Side-chain replacements in a minibinder against a bacterial nucleotidyltransferase

Our target is a bacterial nucleotidyltransferase, or possibly one domain of it: MLYLTPLERALNRLKEGWTRYLAHPDDEQLRDGLIQRFEFTYELSHKTLKRFLEANSASPEEYDRMGFPDMIRSANEAGLLKSAWPQWSVFRKMRNLTSHTYNEATAKQVVATIPDFTAEAEFLLATLKERIA

Our starting binder has 94 residues: EDEDEFKSKIVEVDGKKFRVSQFGDMIIVIDQENKLDGLSIPDPNGPARSFLSFNKKTGEISDLNSSDYKIKEDKEDEAIELFKKVLKEFDKLN

A model of the two together, with the target as the first chain:
Amino acid sequence: MLYLTPLERALNRLKEGWTRYLAHPDDEQLRDGLIQRFEFTYELSHKTLKRFLEANSASPEEYDRMGFPDMIRSANEAGLLKSAWPQWSVFRKMRNLTSHTYNEATAKQVVATIPDFTAEAEFLLATLKERIA
Amino acid sequence: EDEDEFKSKIVEVDGKKFRVSQFGDMIIVIDQENKLDGLSIPDPNGPARSFLSFNKKTGEISDLNSSDYKIKEDKEDEAIELFKKVLKEFDKLN
Repeated sequence: MLYLTPLERALNRLKEGWTRYLAHPDDEQLRDGLIQRFEFTYELSHKTLKRFLEANSASPEEYDRMGFPDMIRSANEAGLLKSAWPQWSVFRKMRNLTSHTYNEATAKQVVATIPDFTAEAEFLLATLKERIA
Repeated sequence: EDEDEFKSKIVEVDGKKFRVSQFGDMIIVIDQENKLDGLSIPDPNGPARSFLSFNKKTGEISDLNSSDYKIKEDKEDEAIELFKKVLKEFDKLN
């Protein structure tokens, strides 16, 4: 049931987008594409994490009602996340900024967060691979 | 192979604009104008603003709770029908 391929592919594309962006930091299309890849990798990280926690819970339906901060705290306590809620609240805030039309300053804020998020998604993916092996 | 490409389009349905983004089997629909107040309530404990995820491989609509909004229980059928219209319009652009 737990399927890691979509997260792994999205994460690889996020890293590719980062490399392209660094080579051409004034290219608004590369920057916007990078931000879209951040959006998808964030969503897939959340979805994959939630499904793993549900599959390993005696009461999976609790995660349908569990708020995102509590899910992150639970995941961090289980050793699935590199960072705790304070860092993830920054990721959530940056992801929310991408849900609307955004100006240059906002785009730069989001982009600045991407290296830290990428490291977290890499940790999550690697840890999940070990636990389902 | 085409499932690996990011696709993103603005779609308008019933006077409302949505950004529809696809990567692989996953489609995310985001309400661009925050005009779904009649269907949803704010959820400050949600994971981030995304309105619908859809698994193209299974055909299942899921994860209404993956946004900073949640759909009112008595409006779930209405919301699903709206998002089916959004997905249909998105497919026409492909």

The site is mostly helical. The binder's strands lie across target F40, with target Q36, E39 and E43 nearby, while a binder loop spanning positions 44 to 50 reaches target Y42, F68 and the stretch from R92 to H100. All the structures and binding effects we discuss are computed predictions, with no laboratory measurement behind them. Each step modifies the best design so far, which we call the reference.

We begin with F23L, on the binder's second strand, where phenylalanine rests against target R9, A10, R13 and F40. Relative to the reference, this replacement strengthens the predicted association. Leucine keeps those neighbours, and binder R19, I30 and N34 gain contacts with target Q36, E39 and H100, respectively. A smaller hydrophobic group may let the sheet settle more closely. We carry F23L forward.

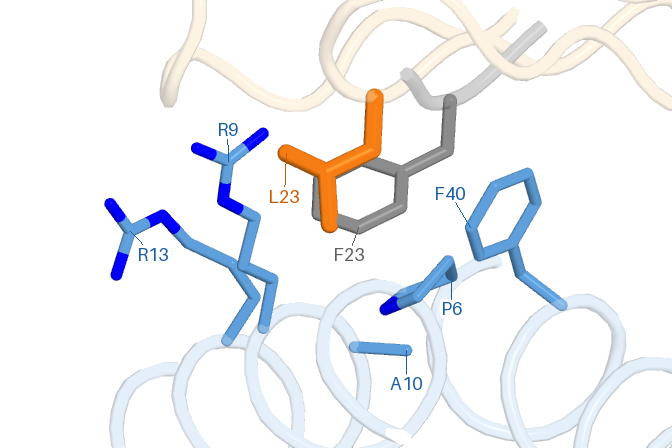
F23L beside target P6, R9, A10, R13 and F40, with the old side chain gray, the new one orange and target residues blue. These views use one predicted model apiece and draw its polar contacts as dashes; the text follows the consensus of the predictions, so the two can differ.

Next we make F6D, in a loop where the ring touches target Q36, R37 and F40. The predicted outcome is a steep decline in binding. The binder can no longer be placed with confidence. Aspartate probably cannot supply the broad nonpolar surface that covers this patch.

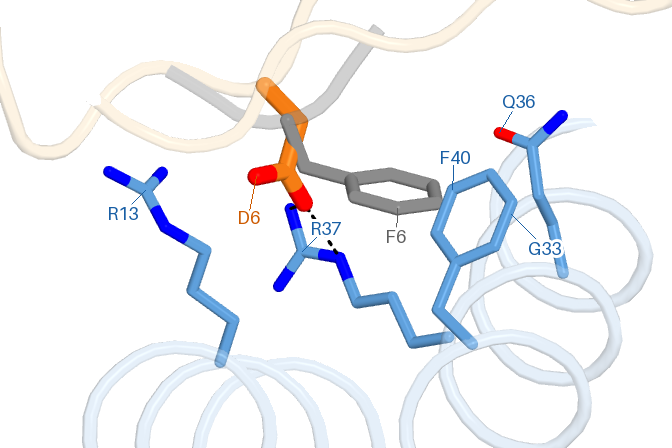
F6D with target R13, G33, Q36, R37 and F40.

Now take D43L with D77E. Binder D43, in a loop, grazes target R92, while D77, in the binder's first helix, has no lasting target contact. When both are introduced, modelled binding is greatly weakened. No reliable pose emerges, so the contacts offer little explanation, and we cannot single out either replacement.

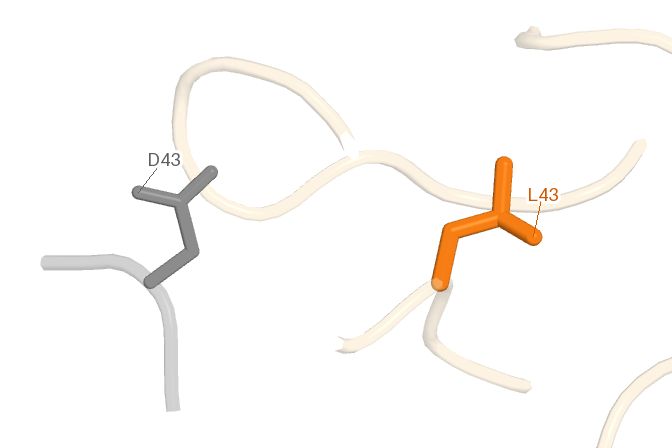
D43L, with the variant laid onto the earlier pose and no target residue near enough to draw.

Binder S21 sits on the second strand against target F40. With S21F, the binder is expected to end up binding far worse. Its placement becomes uncertain. A plausible reading is that a second ring finds too little room beside target F40.

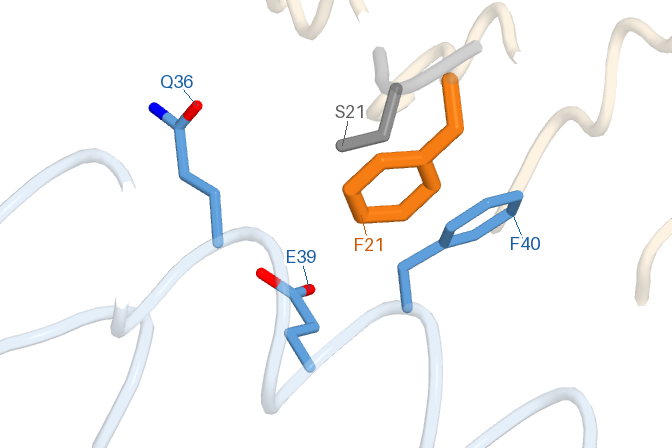
S21F with target Q36, E39 and F40.

We turn to R19Q with G46Q. Binder R19, on the second strand, leans on target Q36, and the backbone of loop residue G46 hydrogen-bonds to target R92. The pair leaves the predicted association about level with the reference. Binder Q19 only brushes target Q36 and E39, while Q46 packs against target R92 and hydrogen-bonds to it. The pose shifts, and binder P44 and N45 lose their backbone bonds to the target. Gains and losses may cancel, and we keep the reference.

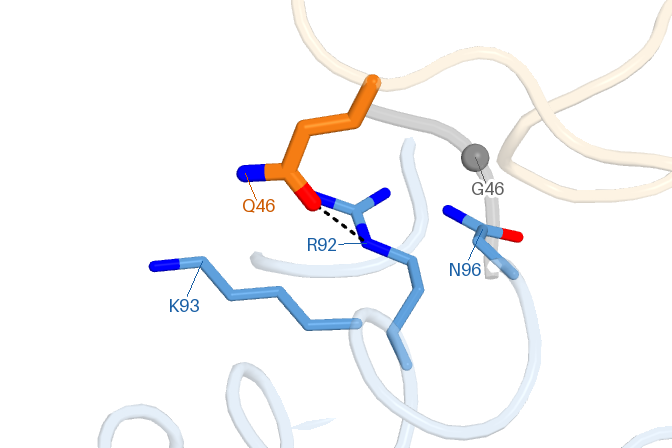
G46Q with target R92, K93 and N96, the old binder laid onto the new pose.

Another step combines S8E and R19N, on the first and second strands, where both original residues touch target Q36. The computed result is a large drop in binding. There is no trustworthy pose to inspect. Enlarging one side chain while shortening the other may spoil the fit around that glutamine, though their effects are not separated.

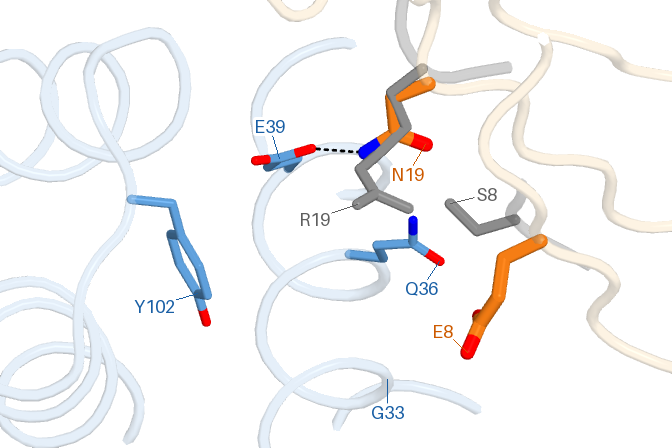
R19N and S8E with target G33, Q36, E39 and Y102.

Consider I28L with R49K. On the third strand, binder I28 contacts target F40, E43 and L44. Binder R49 lies against target S99, its backbone bonding to target R95 and N96. When these replacements enter the reference, predicted binding is weakened. In a shifted pose, leucine touches target E39 and F40, lysine finds no steady partner, and binder P44 and N45 lose their backbone bonds to the target. Either replacement could be unsettling the loop.

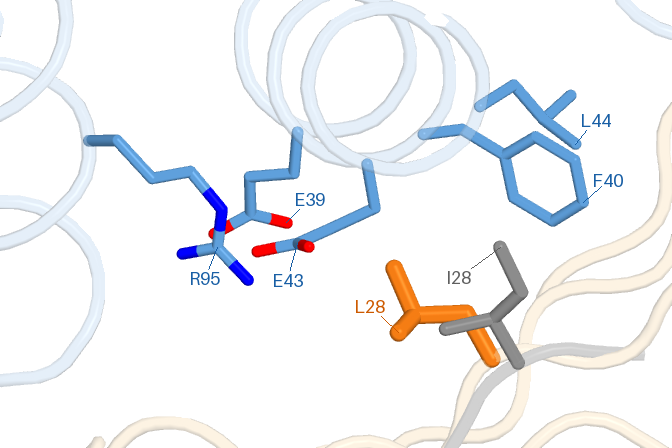
I28L with target E39, F40, E43, L44 and R95.

Back to binder F6, which covers target Q36, R37 and F40. With F6Y, the binder ends up binding worse in the prediction. Tyrosine retains those contacts and adds a hydrogen bond to the backbone of target Q36, but binder S8 loses its packing there. Accommodating the hydroxyl may cost more than the bond repays.

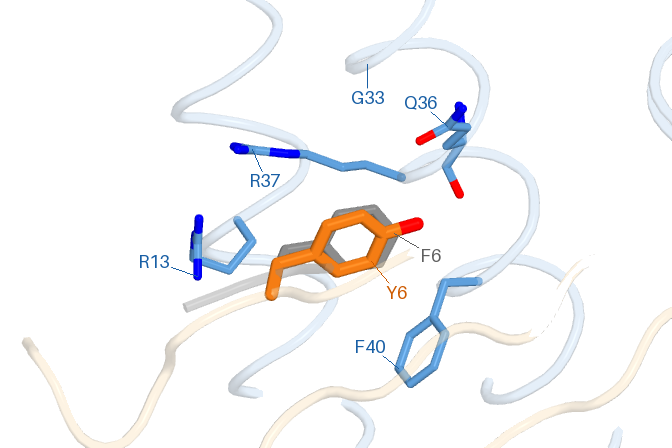
F6Y with target R13, G33, Q36, R37 and F40.

Now we pair Q32L with D77E. Binder Q32, in a loop, skims target T98, S99 and H100, while binder D77 has no regular partner on the target. Compared with the reference, the pair strengthens the modelled association. Leucine settles against target S99, and binder R19 gains a hydrogen bond to the backbone of target T98, although binder N34 lets go of target H100. Binder E77 still makes no steady contact, so the leucine's packing is a plausible cause, but it is not tested alone. Both replacements go forward.

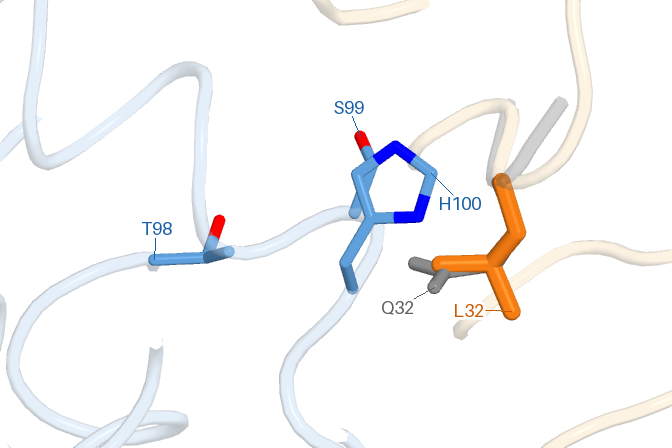
Q32L with target T98, S99 and H100.

The next change is G46D with R49K, at loop positions whose backbones bond to target R92 and to target R95 and N96, respectively. The outcome for predicted binding is a decline. Aspartate forms a salt bridge with target R92, but lysine only grazes target S99 and H100, and binder N45 and P47 lose backbone bonds to target F68 and Y42. A new charge pair apparently cannot offset a disturbed loop. Both variants containing R49K fare worse, though each has a second replacement.

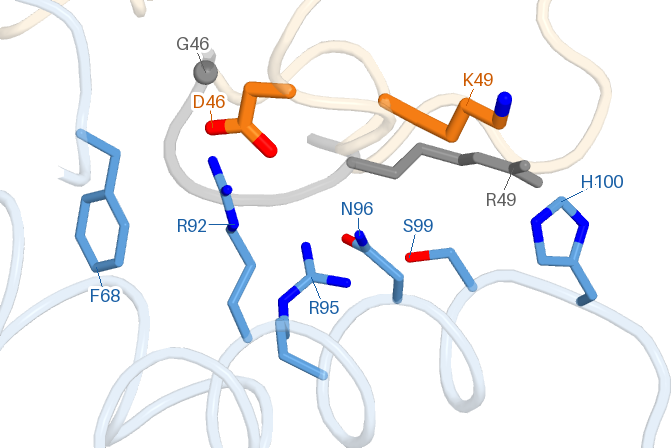
R49K and G46D with target F68, R92, R95, N96, S99 and H100.

Then come L32N and S62Q. Binder L32 rests on target S99, and S62, on the binder's sixth strand, hydrogen-bonds to target K47. When both are introduced, computed binding is weakened. Asparagine scarcely reaches target S99 and H100, and glutamine only brushes target R51. Despite new contacts elsewhere, binder R19 loses its links to target E39 and T98. Lost packing and lost polar bonds could both contribute.

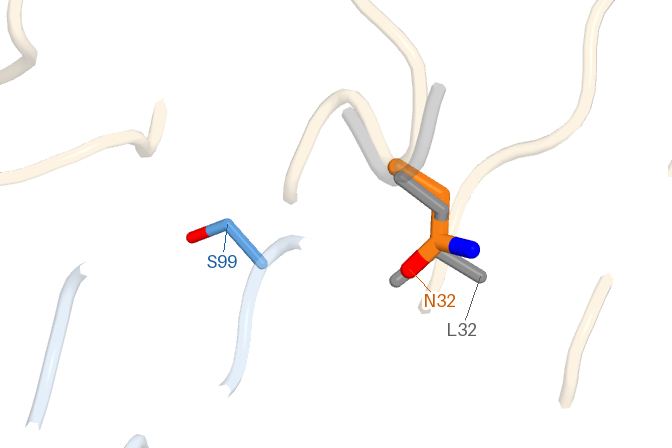
L32N with target S99.

Binder L52, on the fifth strand, has no persistent contact with the target. As for L52G, the binder is predicted to bind better. Glycine makes no steady contact either, but its neighbour S53 gains a hydrogen bond to target K47. Removing the side chain may let the strand adjust, an indirect effect that the contacts alone cannot establish. L52G joins the reference.

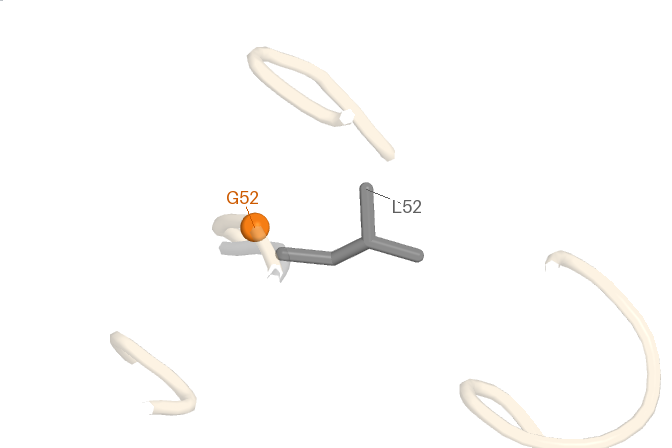
L52G, with no target residue close enough to draw.

Take A48T with D63E, both in loops. Binder A48 nestles against target Y42 and R95, and binder D63 forms a salt bridge with target K47. Relative to the reference, the pair sharply weakens the predicted association. Threonine makes only glancing contact with target R95 and N96, and glutamate touches target K47 without the bridge. Binder P47 and R49 also lose hydrogen bonds. The branched threonine may crowd the loop, and the longer acid may misplace its charge.

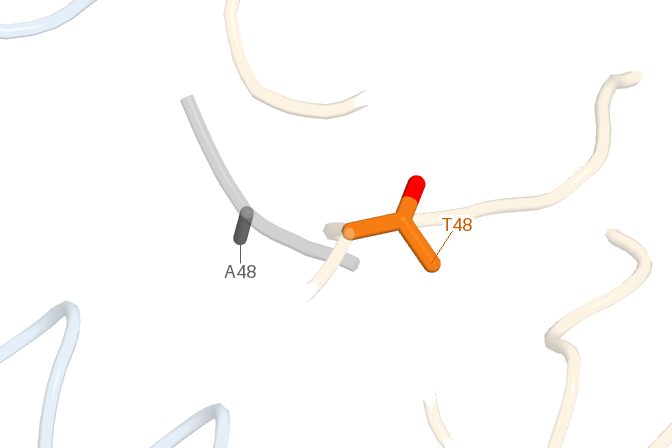
A48T, with the old binder laid onto the new pose and no target residue near enough to draw.

We next make I30F on the third strand, where isoleucine meets target E39 and R95. The outcome is essentially no change in modelled binding. The ring keeps both partners and adds target E43, while hydrogen bonds from binder R49 to target S99 and binder S53 to target K47 disappear. There seems to be room for bulk without net benefit, so isoleucine stays.

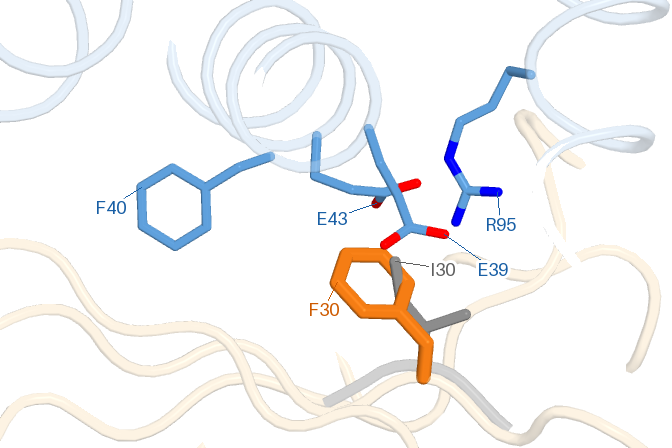
I30F with target E39, F40, E43 and R95.

Binder S66, in a loop, lightly touches target H46 and K50. When S66M is introduced, expected binding is left much as it was. Methionine lies along target H46, K47 and K50, and binder S62 and D63 gain polar links to target R51. Covering such a polar patch with a hydrophobic chain may bring little reward. The reference stands.

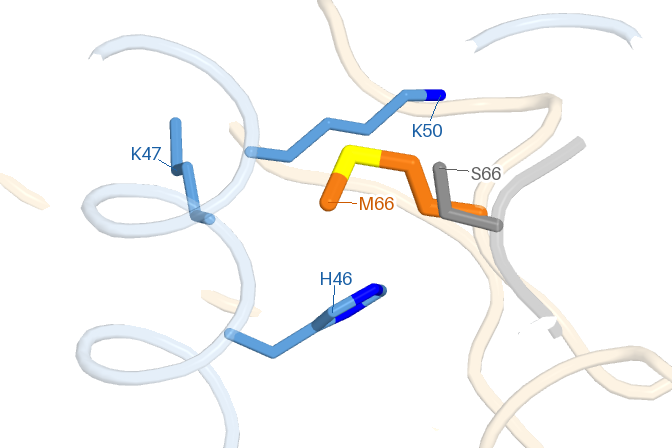
S66M with target H46, K47 and K50.

Binder R19 now packs against target Q36 and E39 and forms a salt bridge with the latter. With R19S, the binder ends up with far worse predicted binding. Serine hardly reaches either residue. Since glutamine is tolerated here alongside G46Q, reach may matter as well as charge.

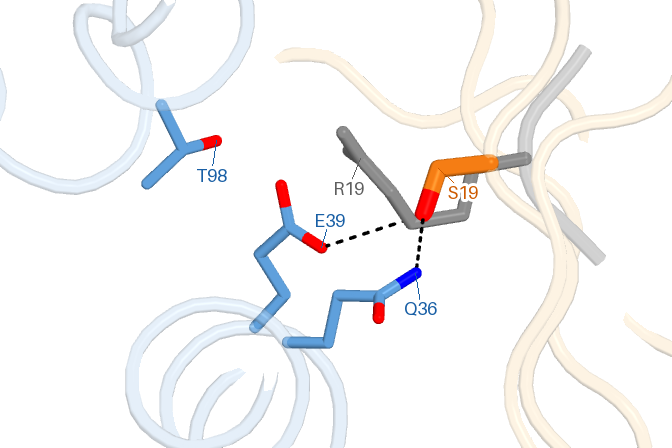
R19S with target Q36, E39 and T98.

On the first strand, S8D replaces a serine that both touches and hydrogen-bonds to target Q36. Against the reference, it greatly weakens the computed association. Aspartate keeps the packing but loses the bond. Although polar contacts appear elsewhere, binder F6 loses packing with target R37, and binder R19 with target Q36 and E39. A larger, charged group probably disrupts this cluster, consistent with the variant containing S8E.

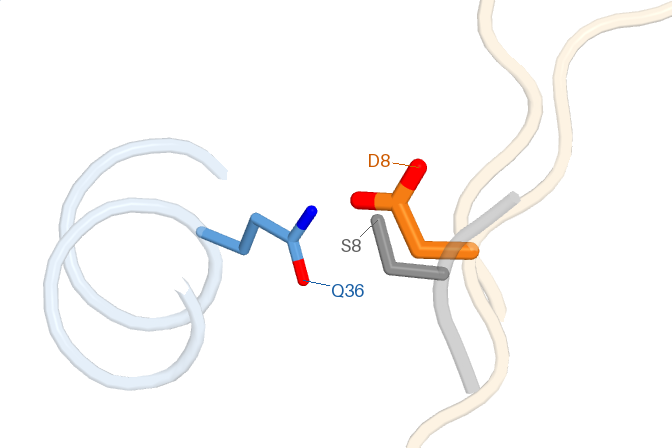
S8D with target Q36.

The best design overall carries F23L, Q32L, L52G and D77E, and is predicted to bind far better than the start, with a confidently modelled interface: EDEDEFKSKIVEVDGKKFRVSQLGDMIIVIDLENKLDGLSIPDPNGPARSFGSFNKKTGEISDLNSSDYKIKEDKEEEAIELFKKVLKEFDKLN

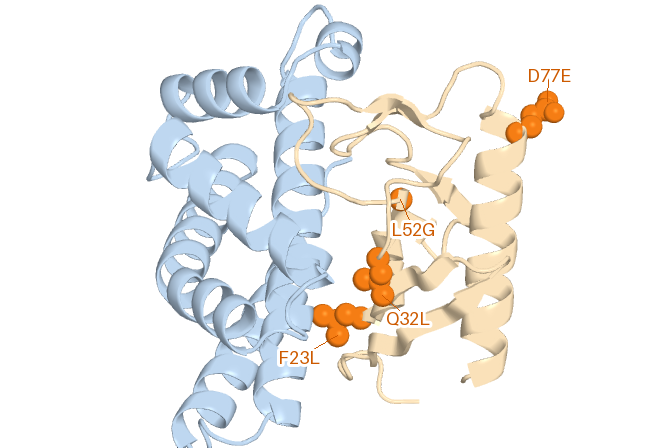
The whole final complex, with the target pale blue, the binder pale orange and side chains that differ from the start as orange spheres.

So what does this target want? Around target F40, the predictions favor closely fitted hydrophobic residues, binder F6, L23 and probably I28, with a small side chain at binder position 21. Beside target Q36 and E39, they favor a small, neutral hydrogen-bonding residue at position 8 and a long polar one, such as arginine, at 19.

They also favor preserving the backbone bonds of the binder loop containing P47, A48 and R49. Glycine is preferred to leucine at binder position 52. On the weaker evidence of paired replacements, binder L32 suits target S99, and binder S62 and D63 suit target K47. Extra bulk at binder positions 30 and 66 brings no clear gain. The predictions argue against aspartate or tyrosine at 6, an acid at 8, a short side chain at 19, a large ring at 21, and new contacts that come at the expense of the loop's backbone bonds.